# Fitting a nanobody to a CENP-V/GFA domain

A surface that mixes aromatic rings with charged loops poses a double problem: a binder must cover nonpolar patches while leaving nearby polar groups with partners or water. The target here, a CENP-V/GFA domain-containing protein from Gammaproteobacteria, presents such a site.

Target sequence: MELSCHCGNVKITVAHSPEALTSCNCSTCNRYGSLWGYYTPNQVQLSFITDIAGTSVPATKAYRWGEEYIEFHHCQSCGCLTHYVTTDKVPDAKYGINFRMAPITKMKDIKVRHFDGADSWKYLD

Starting nanobody: QLQLVESGGGLVQAGGSMRLSCAASRNLREFPMGWHRQAPGKQRELVAKIFKRSTWYADSVKGRFTISRDNTKNTVYLQMNSLKVEDTAVYYCAAMLYPDPSYYWGQGTQVTVSS

Structure prediction before any mutation:
Amino acid sequence: MELSCHCGNVKITVAHSPEALTSCNCSTCNRYGSLWGYYTPNQVQLSFITDIAGTSVPATKAYRWGEEYIEFHHCQSCGCLTHYVTTDKVPDAKYGINFRMAPITKMKDIKVRHFDGADSWKYLD
Amino acid sequence: QLQLVESGGGLVQAGGSMRLSCAASRNLREFPMGWHRQAPGKQRELVAKIFKRSTWYADSVKGRFTISRDNTKNTVYLQMNSLKVEDTAVYYCAAMLYPDPSYYWGQGTQVTVSS
């Protein structure tokens, strides 16, 4: 399955469609409005389109807060939240892919579950 | 890097008590912490969870087990009383670090309850 930010500069390929997406209500996720699919690094391929020859410009900007165990990535051009990844403070690498980046037609077949990340840390449905 | 190290397991007679400790190498006070166990041939199950002042226990251990947290030591405890043979399992400390229900795990400590 292929996903992209609005401008197309960040493209994401995931090894499989998730059985369900997670809508988390924690402070950060609620503000982002994100829908998470969870993957290991070998299940995710990121590709970037750059138009600057001879220079290296990061395609995404990372946001960390709190204890900085994860960082959230945004397209530098259009600002879309594309994914999060674990930082070097955690030995296991893990990706959360924001399925708001998926084509809308692909979203109709995937259930959304609501996770209470703000309080109980359980699915509510 | 973050590490979770369990200790305090071992052999205990039924009816006895045991206290497990989980030491974290980094601050986890903003995250849920829990204890899971895995008996031979069974799936890993959540036993107890603590987040801030809220606690939760599986029905099989309510009234016998107590989870507590010492944030000054970055340590979570599981006090196990009135132990039964069916409590025999590897006990894992876990932290929920991500906006998802998966856990970051410790290495586990064996608890064996003999009759």

At the start, the nanobody's CDR1 loop lies against target E67, Y69 and K89, CDR2 reaches target S120, and CDR3 sits among target aromatics including Y38, Y84, F115 and W121. Numbering is sequential along each chain and follows no antibody scheme.

All structures and outcomes are computational predictions, evaluated at the interface, and none is measured. Each design makes substitutions in the parent, the best nanobody so far, and is compared with it.

## 1. W56F

W56F in CDR2 leaves the modelled interface essentially unchanged. The tryptophan only grazes target K122 and phenylalanine finds no steady partner, so little seems to be at stake. The parent stays.

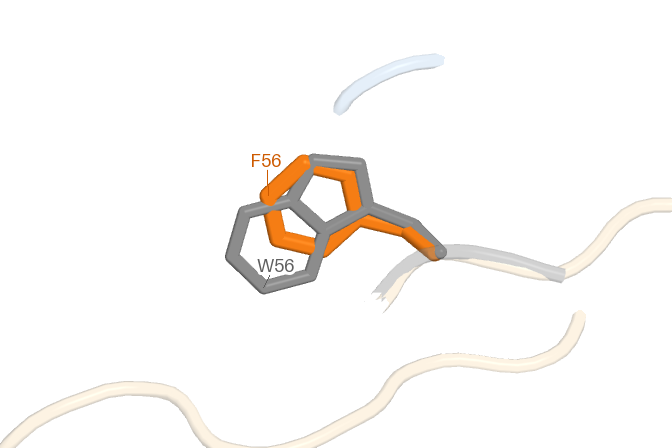
W56F, with the old binder laid onto the new pose: old side chains are gray, new ones orange and target residues blue, though none is close enough to draw here. Dashes in these pictures mark polar contacts in a single prediction; the text counts only contacts that most of the models share.

## 2. P101W

With P101W in CDR3, the modelled interface deteriorates sharply. Proline rests against target F115 and Y123, whereas the tryptophan variant cannot be placed reliably. The indole may be too bulky, or the loop may need proline's constrained backbone.

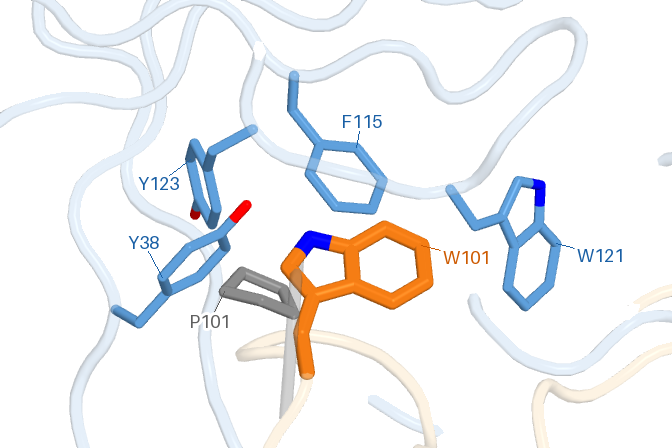
P101W with target Y38, F115, W121 and Y123.

## 3. P101Y

P101Y tries another aromatic there, and the modelled interface deteriorates. Again the pose is uncertain, leaving no new contacts to interpret. Both results suggest that compact proline suits this aromatic patch better than a large ring, and it is retained.

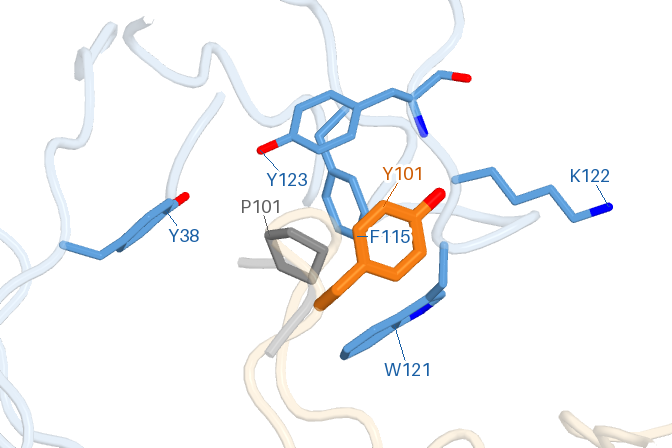
P101Y, laid onto the earlier design's pose, with target Y38, F115, W121, K122 and Y123.

## 4. K49E

K49E reverses a CDR2 charge, and the modelled interface holds roughly steady. Lysine's hydrogen bond to the backbone of target S120 gives way to a glancing contact with target K122. The pose shifts, with gains and losses elsewhere that may cancel. The parent keeps lysine.

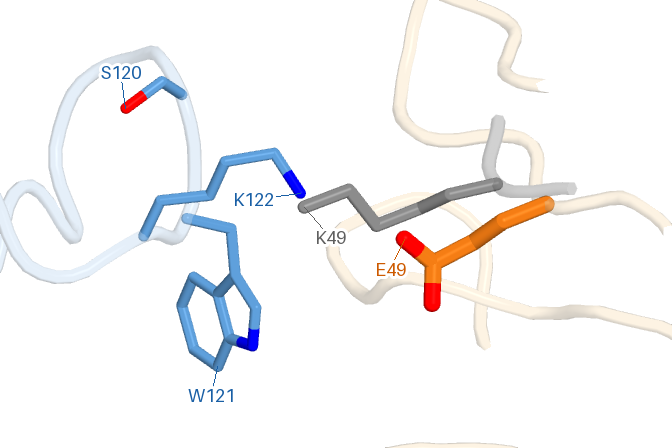
K49E with target S120, W121 and K122.

## 5. R26F

After R26F in CDR1, the modelled interface deteriorates. Arginine lies against target Y69 and K89 despite the lysine's like charge, while phenylalanine only brushes Y69. Binder N27, L28 and L97 also lose contacts with that tyrosine, suggesting that arginine helps seat its neighbours.

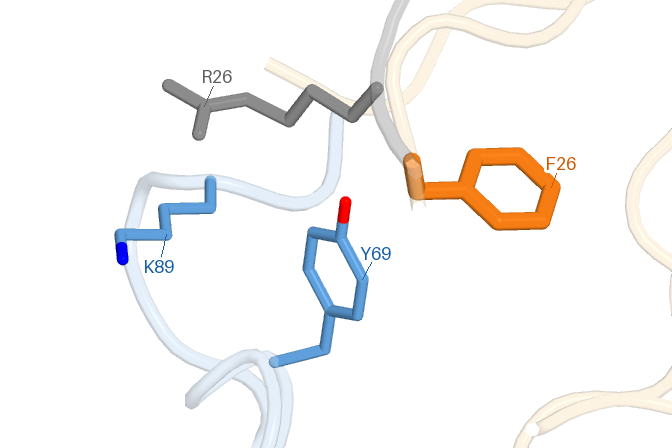
R26F with target Y69 and K89.

## 6. N27S and D100T

Pairing N27S in CDR1 with D100T in CDR3 makes little difference to the modelled interface. Serine loses a hydrogen bond to target E67 but still touches it and keeps the backbone bond to target Y69. Threonine gives up aspartate's hydrogen bond to target Y84 and salt bridge with target K94. These polar links may barely repay the cost of shedding water, although the two substitutions could offset each other. Neither is kept.

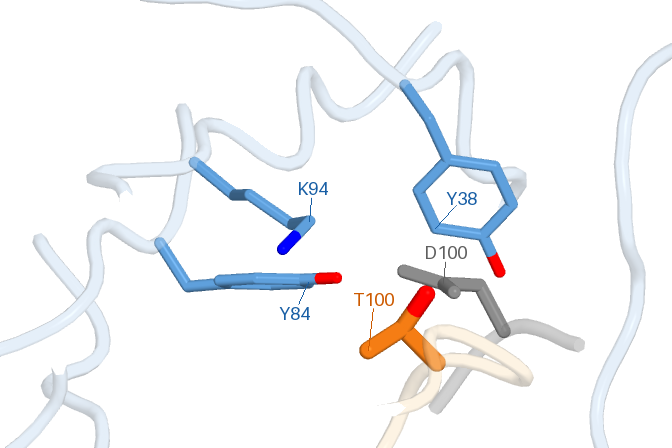
D100T with target Y38, Y84 and K94.

## 7. Y98T

Y98T shrinks a CDR3 side chain, and the modelled interface improves. Tyrosine contacts target I70, T86 and K94; threonine instead settles against target Y84. The pose shifts, and binder R26 and K52 gain hydrogen bonds to the target backbone at K89 and A118, respectively. Although some contacts disappear, removing the ring may let the whole nanobody sit better. This design becomes the parent.

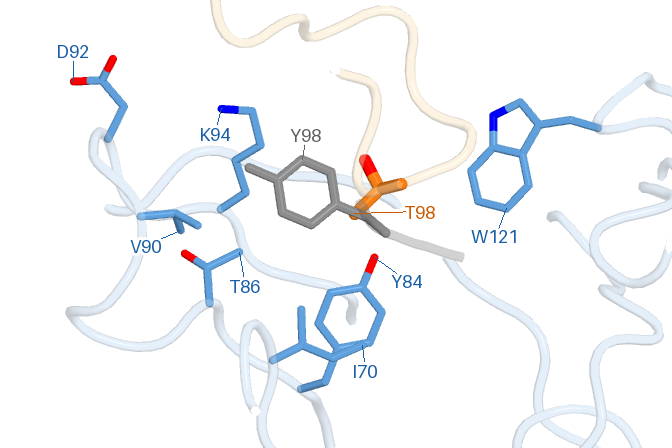
Y98T with target I70, Y84, T86, V90, D92, K94 and W121.

## 8. M96Q

With M96Q in CDR3, the modelled interface improves. Methionine scarcely reaches target W121 in this parent, whereas glutamine both packs against it and hydrogen-bonds to it. An amide offers polar bonding at a similar length, which plausibly explains the gain. Binder F51 and S54 also pick up contacts with target G117 and D119, respectively. Q96 is carried forward.

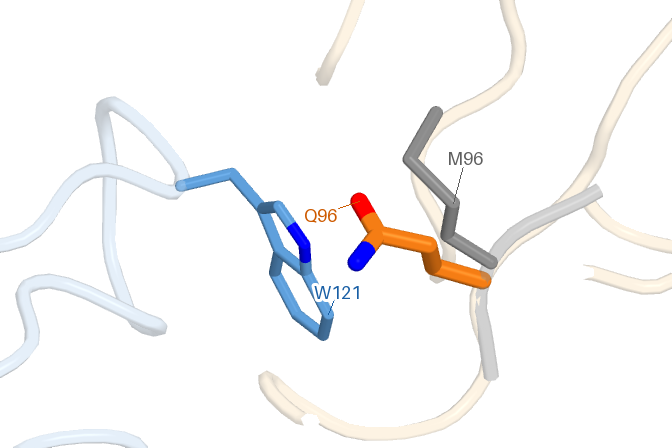
M96Q with target W121.

## 9. Y104F

Y104F removes a CDR3 hydroxyl, and the modelled interface deteriorates. Tyrosine covers target V90 and P91, but phenylalanine retains only P91. The hydroxyl may help position the ring along this loop.

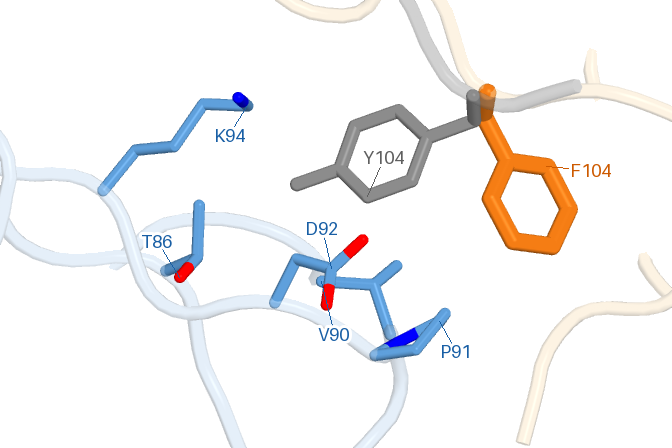
Y104F with target T86, V90, P91, D92 and K94.

## 10. L97D

Under L97D in CDR3, the modelled interface deteriorates severely. Leucine nestles against target Y69 and V90, while the aspartate variant has no dependable pose. Putting a carboxylate in a largely nonpolar setting is probably costly.

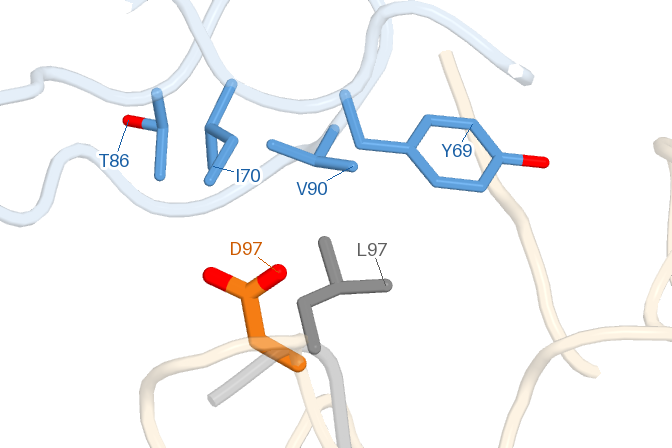
L97D with target Y69, I70, T86 and V90.

## 11. R26E and L97Y

When R26E accompanies L97Y, the modelled interface deteriorates greatly. Glutamate might be expected to attract target K89, yet it loses that contact and keeps only target Y69. The new tyrosine touches target V90 but loses Y69, and binder Q1 lets go of target K89 and V90. The damage cannot be assigned to either substitution alone.

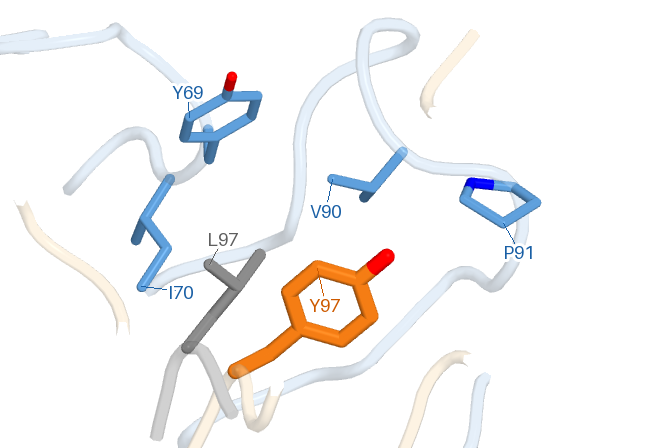
L97Y with target Y69, I70, V90 and P91.

## 12. R26W and L28T

R26W and L28T alter CDR1 together, and the modelled interface deteriorates steeply. Both original residues lean on target Y69, with arginine also meeting target K89. Disrupted packing there is plausible, but the variant's pose is too uncertain to show a cause.

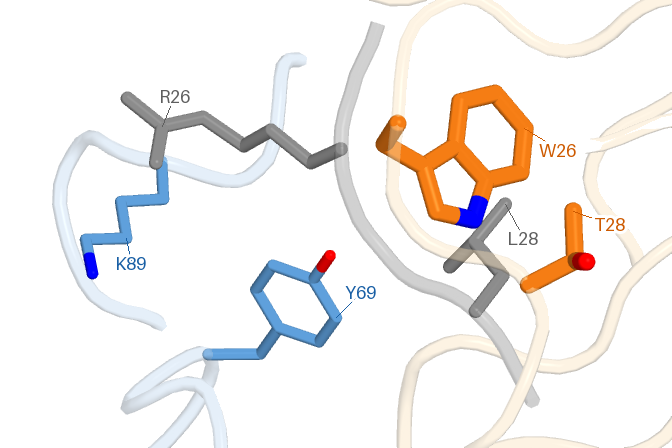
R26W and L28T with target Y69 and K89.

## 13. L97T

With L97T, the modelled interface deteriorates. Threonine keeps the contact with target Y69 but loses target V90, probably because it is shorter than leucine. A new backbone hydrogen bond from binder S102 to target K94 apparently does not compensate.

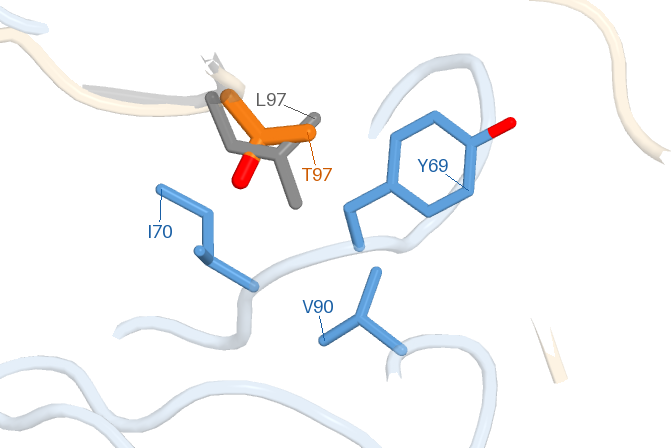
L97T with target Y69, I70 and V90.

## 14. F31I and P32A

F31I and P32A trim adjacent CDR1 residues, and the modelled interface improves. Their partners are unchanged: target Y69 for position 31 and target W121 for position 32. Elsewhere, binder R29 gains a salt bridge with target E67, and binder R26 and S54 gain hydrogen bonds to the target's K89 backbone and D119, respectively, although binder L28 leaves target Y69. The smaller pair may let the loop settle differently, but their contributions cannot be separated. Both join the parent.

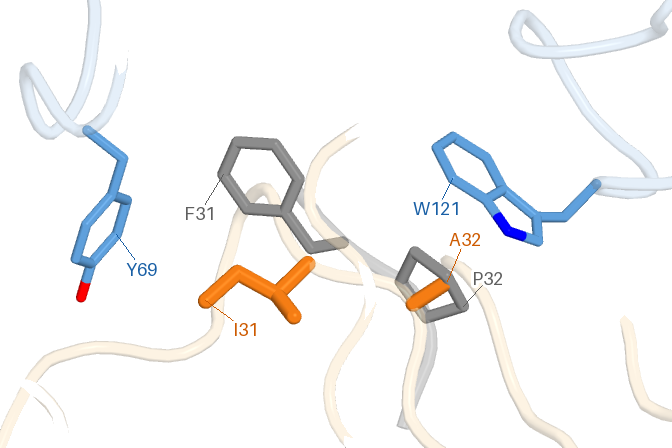
F31I and P32A with target Y69 and W121.

## 15. Y103T

Following Y103T in CDR3, the modelled interface deteriorates. Tyrosine only skims target K94 and threonine has no steady partner, so direct contacts explain little. Binder S102 loses a hydrogen bond to that lysine, hinting at an indirect effect on loop shape.

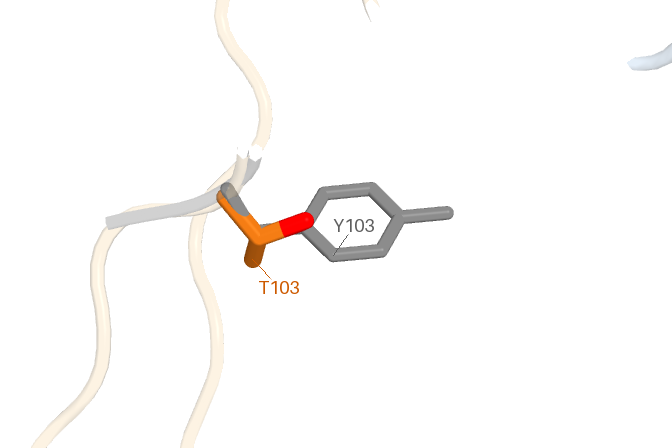
Y103T, with no target residue close enough to draw.

## 16. L97Q

L97Q introduces an amide, and the modelled interface deteriorates. Leucine's packing against target Y69 and V90 dissolves into faint contacts with these and nearby residues, and binder S102 loses a hydrogen bond to target K94. Length without nonpolar character seems insufficient.

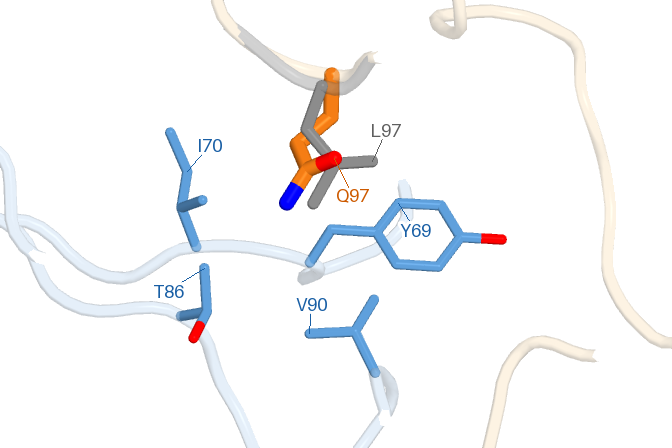
L97Q with target Y69, I70, T86 and V90.

## 17. R29Q and P99E

With R29Q in CDR1 and P99E in CDR3, the modelled interface deteriorates sharply. Glutamine forfeits the salt bridge to target E67. Glutamate keeps proline's contacts with target T22, Y38 and F115 and adds a hydrogen bond to Y38, but brings charge among aromatic rings and frees the backbone. Either substitution, or both, could be responsible.

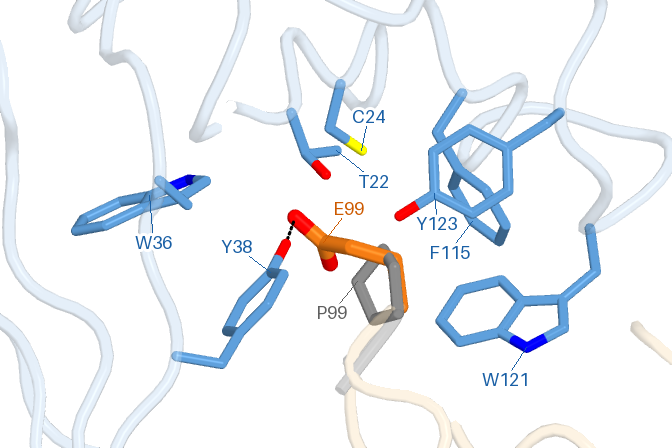
P99E with target T22, C24, W36, Y38, F115, W121 and Y123.

## The best design and what the target favors

Design 14 ranks highest, carrying F31I, P32A, M96Q and Y98T. Its modelled interface is confidently predicted and far better than the starting one.

Final nanobody: QLQLVESGGGLVQAGGSMRLSCAASRNLREIAMGWHRQAPGKQRELVAKIFKRSTWYADSVKGRFTISRDNTKNTVYLQMNSLKVEDTAVYYCAAQLTPDPSYYWGQGTQVTVSS

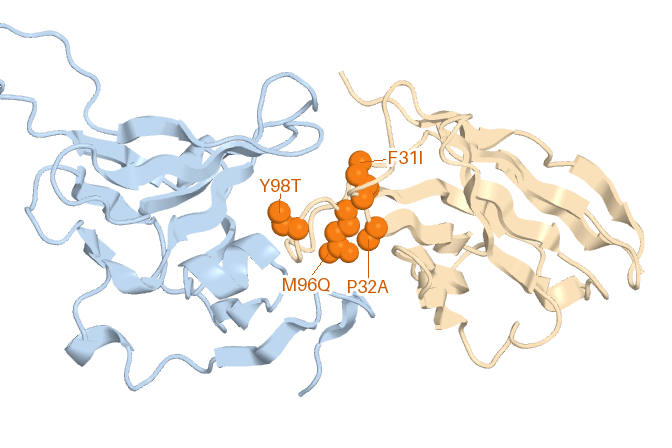
The final complex, with the target pale blue, the binder pale orange and side chains that differ from the start as orange spheres.

In CDR3, the predictions favor nonpolar L97 spanning target Y69 and V90, the amide of Q96 at target W121, small T98 at target Y84, and Y104, hydroxyl included, along target V90 and P91. They also favor keeping binder P101 and Y103 and, less certainly, P99.

In CDR1, they favor R26 against target Y69 and K89. Paired substitutions lend support to compact I31 and A32 and to a positive R29 facing target E67. The binder's N-terminus and CDR2 complete the modelled interface, largely by hydrogen-bonding to the target backbone.

The predictions argue against polar or charged replacements for binder L97 and against large aromatics at binder positions 26, 98 and 101. Despite its many rings, this site appears to prefer closely fitting side chains over added bulk.